The site on this SURP motif domain-containing protein posed a problem of mixed chemistry. Its helices and an adjoining loop presented phenylalanines and isoleucines among lysines, arginines, glutamates and asparagines, so a binder had to cover a greasy surface while accommodating charged and polar neighbours. All structures and binding effects described here were predicted by computation, and none was measured.

The target sequence was: MPSIDVIQTPIEDGKLTTEEVPTTKPSIGIIYPPPEVRNIVDKTASFVARNGPEFENRIRQNEVNNPKFNFLQPTDAYHGYYQHKVEEFKQGRGTL

The starting nanobody (VHH) was: QVQLQESGGGLVQAGGSLRLSCVASGRISSYTVFVWFRQAPGKERKFVAAILFDGTSYAESVKGRFTISRDNAKNTVHLQMNSLKPEDTAVYYCHSDDLLESPSYWGKGTQVTVSS

Numbering ran sequentially along each chain, without an antibody scheme. Each round made substitutions in the working design, the best binder up to that point.

## Round 1: L52D and E101Q

Binder Leu52, in CDR2, lay against target Phe47, Phe55 and Ile59, while Glu101, in CDR3, made a backbone hydrogen bond to target Lys43. With L52D and E101Q, predicted affinity was far lower. No reliable pose emerged. Burying a carboxylate among hydrophobic groups was the likely cost, although neither substitution was tested alone.

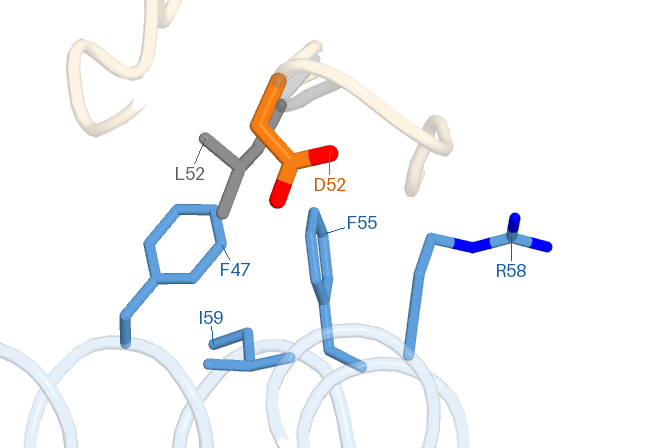
L52D laid onto the earlier pose, with the old side chain gray, the new one orange, and target Phe47, Phe55, Arg58 and Ile59 blue. These views use one predicted model apiece and draw its polar contacts as dashes; the text goes by what most predictions agree on, which may be fewer bonds.

## Round 2: A50I and G55T

In CDR2, Ala50 grazed target Phe47 and Asn51, and Gly55 grazed target Phe55 and Arg58. Together, A50I and G55T were a large predicted improvement and entered the working design. In a shifted pose, Ile50 met target Phe47 and Phe55, and Thr55 met target Glu54, Phe55 and Arg58. The larger side chains probably filled empty space, though their shares could not be separated.

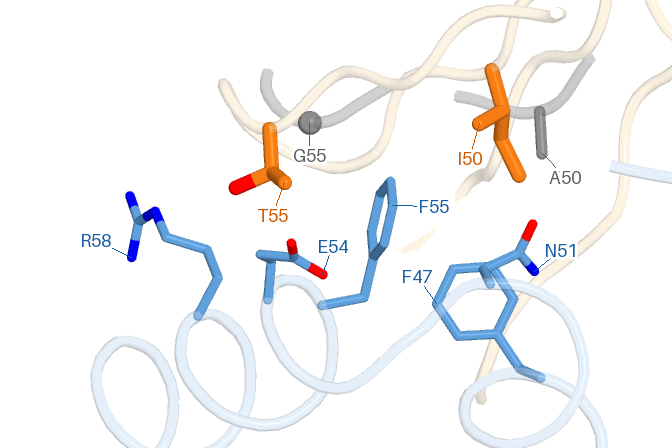
A50I and G55T with target Phe47, Asn51, Glu54, Phe55 and Arg58.

## Round 3: T55K

T55K replaced the new threonine, which rested on target Glu54, Phe55 and Arg58. Predicted binding deteriorated. Lysine kept all three partners, so the contacts did not explain the loss; its flexibility, or its positive charge near target Arg58, may have.

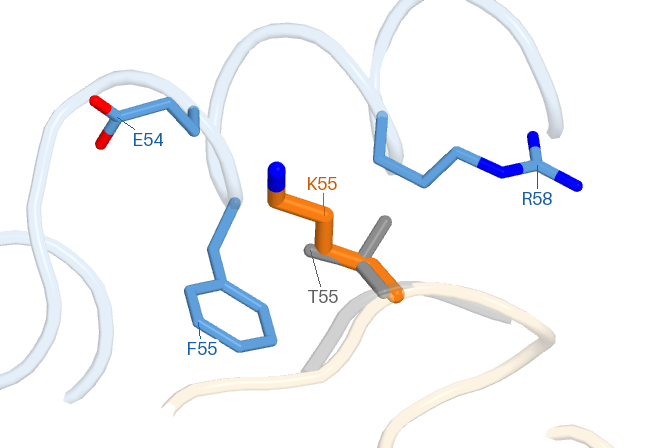
T55K with target Glu54, Phe55 and Arg58.

## Round 4: T55Q and S57D

T55Q changed the same threonine, and S57D changed a CDR2 serine lying against target Phe55. The variant was predicted to associate far less readily than the working design. Gln55 retained target Phe55 and Arg58, while Asp57 only brushed target Arg50 and Asn51. As the pose shifted, the binder's framework Phe47 reached target Arg50, but Ile50, Phe53 and Leu99 lost target Phe55, Asn62 and Ile59, respectively. This wider loosening plausibly caused the decline.

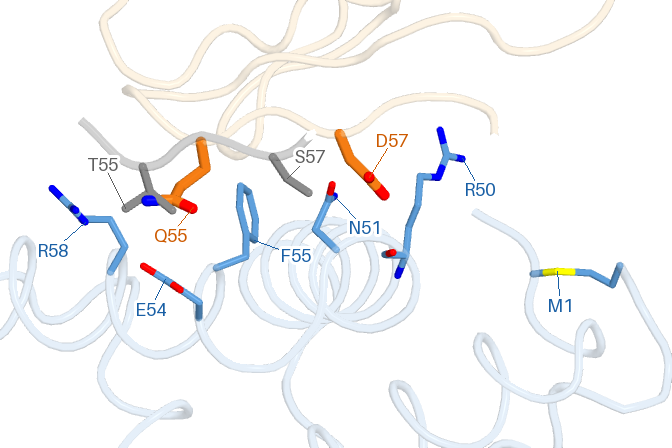
T55Q and S57D with target Arg50, Asn51, Glu54, Phe55 and Arg58.

## Round 5: S102F

S102F enlarged a CDR3 serine that scarcely reached target Lys43. Predicted affinity was similar, and serine stayed. Phenylalanine did lie against that lysine, but such peripheral packing apparently added little.

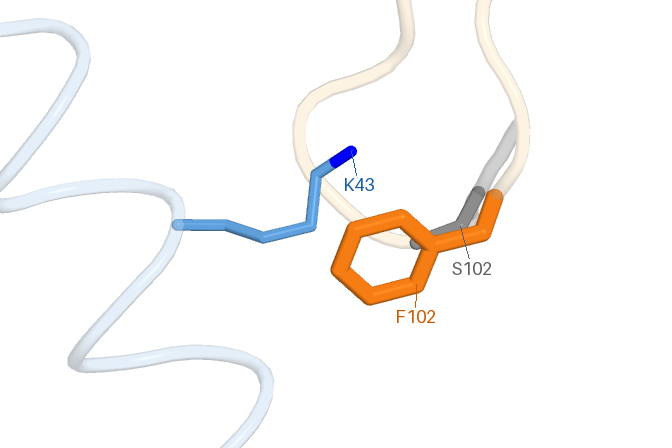
S102F with target Lys43.

## Round 6: L52I

L52I exchanged the leucine touching target Phe47, Phe55 and Ile59 for its isomer. It was a large predicted setback. Ile52 kept both rings but lost target Ile59, and in the shifted pose binder Phe53 traded target Arg58 for Glu63. Since hydrophobicity hardly changed, branching closer to the backbone probably spoiled the fit.

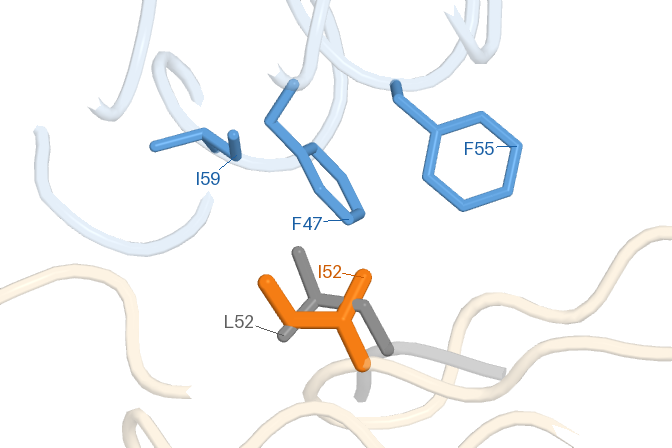
L52I with target Phe47, Phe55 and Ile59.

## Round 7: L99M and S102R

In CDR3, Leu99 contacted target Phe47, Ile59 and Phe69, and Ser102 skimmed target Lys43. After L99M and S102R, modelled binding deteriorated sharply. Met99 touched target Thr44 and Phe47, leaving Ile59 and Phe69, while Arg102 made a backbone hydrogen bond to target Lys43. Lost hydrophobic packing and like-charge repulsion were both possible causes.

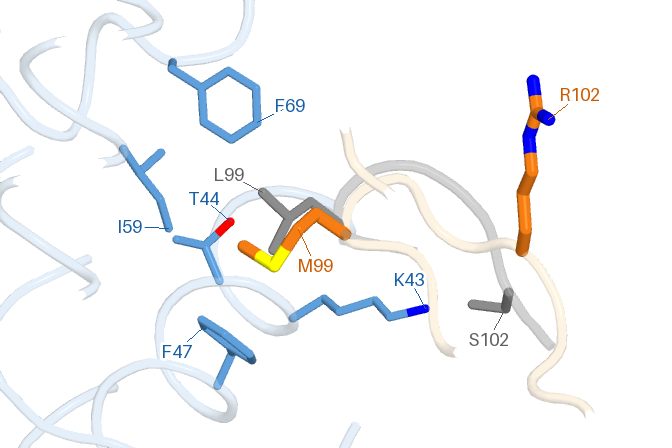
L99M and S102R with target Lys43, Thr44, Phe47, Ile59 and Phe69.

## Round 8: L52I and L99Y

L52I and L99Y altered the two leucines that jointly covered target Phe47, Phe55, Ile59 and Phe69. The variant was expected to associate far less readily, and it could not be placed on the target with confidence. L52I had already been damaging alone, so any added cost of the bulky tyrosine remained unknown.

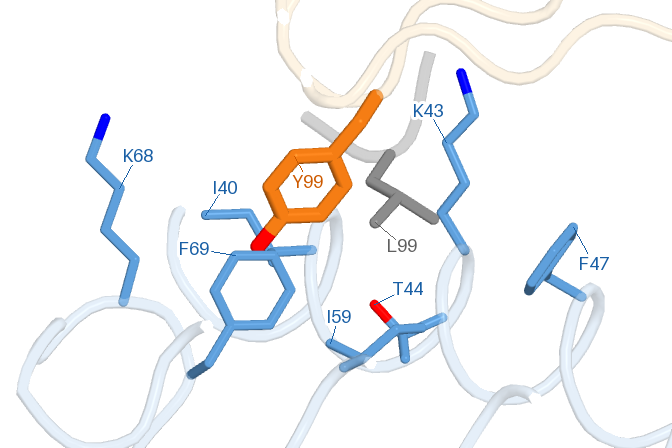
L99Y laid onto the earlier pose, with target Ile40, Phe47, Ile59 and Phe69 among the residues drawn.

## Round 9: D98Y

D98Y replaced a CDR3 aspartate that made a backbone hydrogen bond to target Lys43. Predicted affinity was far lower. Tyrosine held no lasting contact with the target. Aspartate may have both shaped the loop for that bond and complemented the lysine's charge.

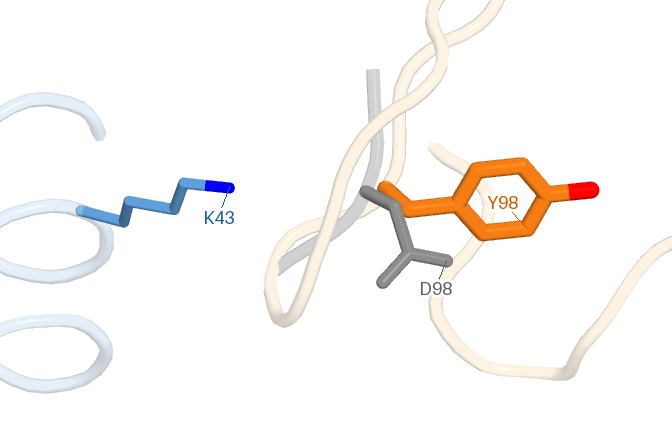
D98Y with target Lys43.

## Round 10: L99I

L99I moved the branch point of the side chain touching target Phe47, Ile59 and Phe69. The computed result was a setback. Ile99 kept only the latter two, and binder Tyr31 lost its packing with target Phe69. As at position 52, leucine's shape seemed to matter beyond its hydrophobicity.

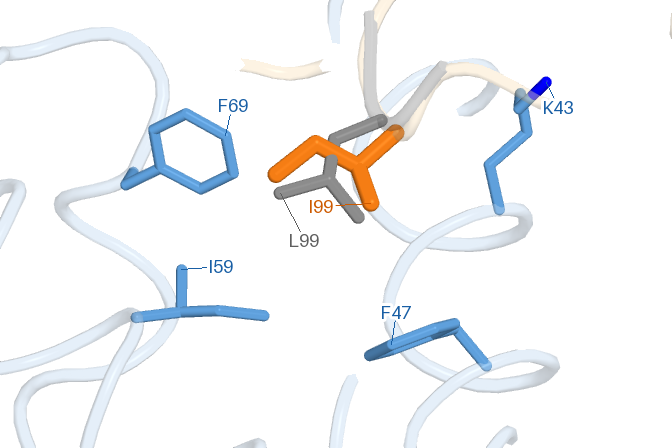
L99I with target Lys43, Phe47, Ile59 and Phe69.

## Round 11: T55L

T55L put a larger, nonpolar group where threonine met target Glu54, Phe55 and Arg58. Predicted binding weakened. Leucine kept those neighbours, but the pose moved: Ile50 exchanged target Phe55 for Asn51, and Phe53 left target Asn62. Taken with the lysine and glutamine variants, this suggested that compact threonine fitted better than longer side chains.

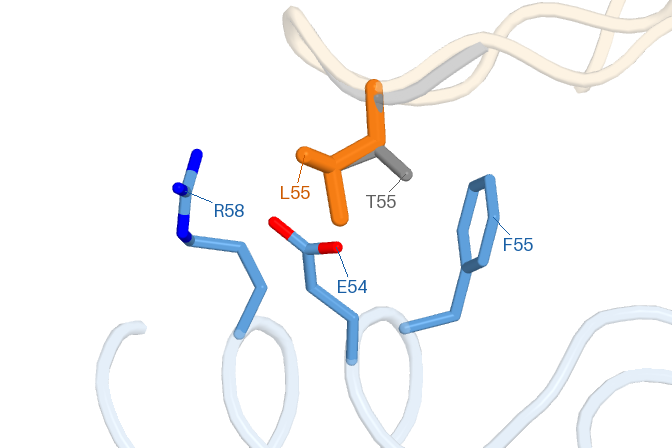
T55L with target Glu54, Phe55 and Arg58, the old binder laid onto the new pose.

## Round 12: S57T

S57T added a methyl group to the serine beside target Phe55. The variant was predicted to associate about as readily as the working design and was not kept. Thr57 touched target Glu54 as well as Phe55, suggesting room for the methyl but little reward.

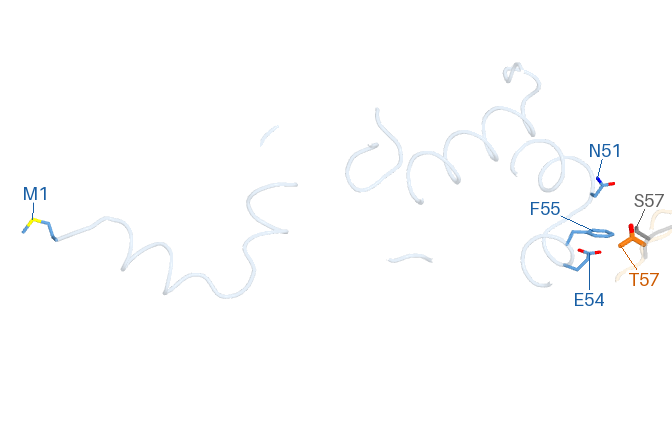
S57T with target Asn51, Glu54 and Phe55.

## Round 13: L52R and S102Y

L52R changed the leucine seated on target Phe47, Phe55 and Ile59, and S102Y changed the serine near target Lys43. Computed affinity was far lower. The binder adopted a different pose, with Arg52 retaining only target Phe55 and Tyr102 reaching target Leu96. As in round 1, a charge facing the hydrophobic patch was the likelier cause, though it was not isolated.

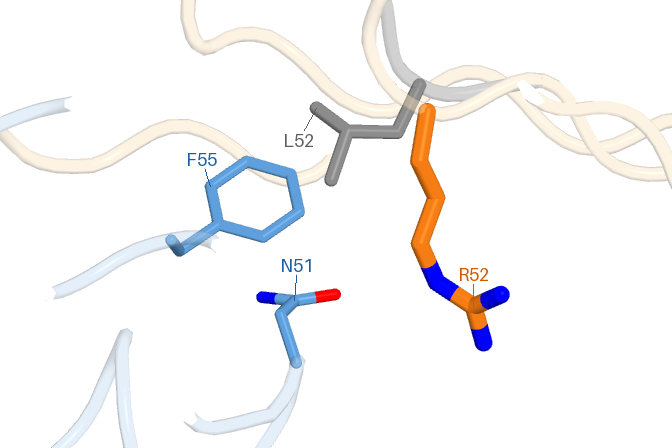
L52R with target Asn51 and Phe55, the old binder laid onto the new pose.

## Round 14: D98K and S102R

Binder Asp98 made a backbone hydrogen bond to target Lys43, which Ser102 only just reached. D98K with S102R was a large predicted setback. Lys98 found no stable partner, and Arg102 merely grazed target Asn39 and Lys43. The pose shifted, and Tyr31 lost its hydrogen bonds to target Glu63 and Asn66. Removing an acid and adding two cations probably turned attraction to the target lysine into repulsion.

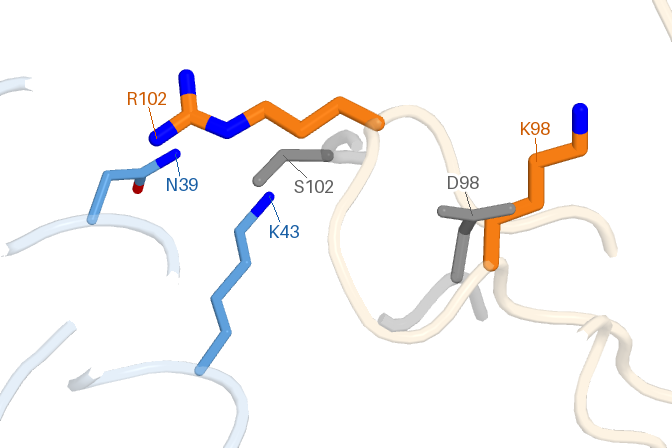
D98K and S102R with target Asn39 and Lys43.

## Round 15: Y31H

In CDR1, Tyr31 hydrogen-bonded to target Glu63 and Asn66 and lay against target Glu63 and Phe69. After Y31H, predicted binding improved, and histidine joined the working design. His31 made only glancing contact with target Glu63 and Phe69, while a shifted pose brought binder Phe53 against Glu63. The contacts did not readily explain the gain, though the smaller ring may have let the binder settle better.

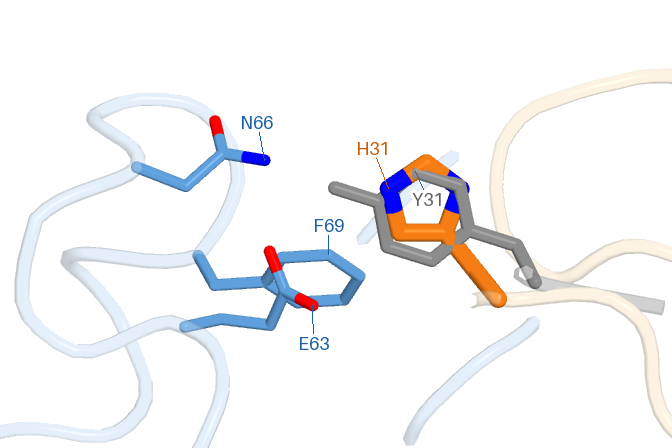
Y31H with target Glu63, Asn66 and Phe69.

## Round 16: I50A and L100T

I50A reverted the isoleucine touching target Phe47 and Phe55, and L100T replaced a CDR3 leucine touching target Ile40, Lys68 and Phe69. The variant was predicted to associate more readily, and both substitutions were kept. Thr100 held the same three partners, whereas Ala50 only skimmed target Phe47, Asn51 and Phe55. Binder Ser30 and His31 gained hydrogen bonds to target Glu63, against which His31 also packed. These may have outweighed the contacts that Phe53, Thr55 and Leu99 lost with target Glu63, Arg58 and Phe47, respectively. Neither substitution could be credited alone, but isoleucine at position 50 appeared dispensable here.

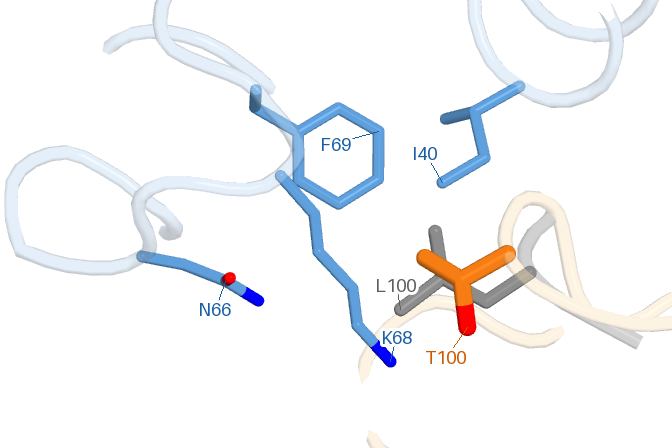
L100T with target Ile40, Asn66, Lys68 and Phe69.

## The resulting design and the site's preferences

The best design carried Y31H, G55T and L100T. It had a confidently modelled interface and was predicted to bind far better than the start.

Its sequence was: QVQLQESGGGLVQAGGSLRLSCVASGRISSHTVFVWFRQAPGKERKFVAAILFDTTSYAESVKGRFTISRDNAKNTVHLQMNSLKPEDTAVYYCHSDDLTESPSYWGKGTQVTVSS

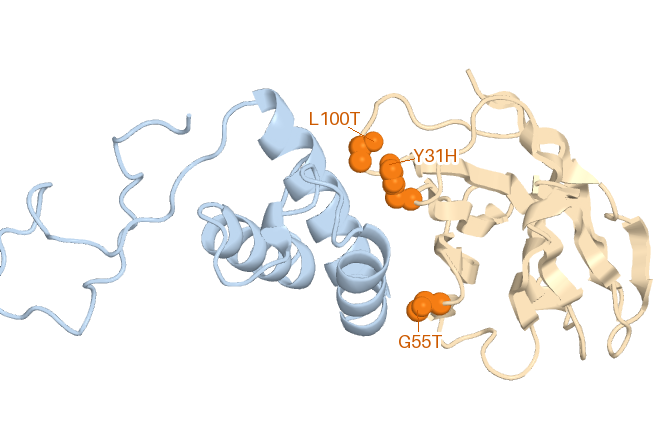
The whole final complex, with the target pale blue, the binder pale orange, and the Y31H, G55T and L100T side chains as orange spheres.

The predictions favoured a closely fitted hydrophobic centre, with Leu52 on target Phe47, Phe55 and Ile59, and Leu99 on target Phe69. Binder Val33 and Phe53 added packing, and Asp54 and Asp97 formed salt bridges with target Arg58 and Lys43, although these four were never varied. Around the centre, the predictions favoured aspartate at position 98 beside target Lys43, compact threonine at 55, and histidine over tyrosine at 31 beside target Glu63. Threonine suited position 100, at least alongside Ala50, while S57T and S102F offered no clear gain. The predictions argued against charge at 52, isoleucine at 52 or 99, longer side chains at 55, and replacing Asp98, whether alone or with cations added near target Lys43.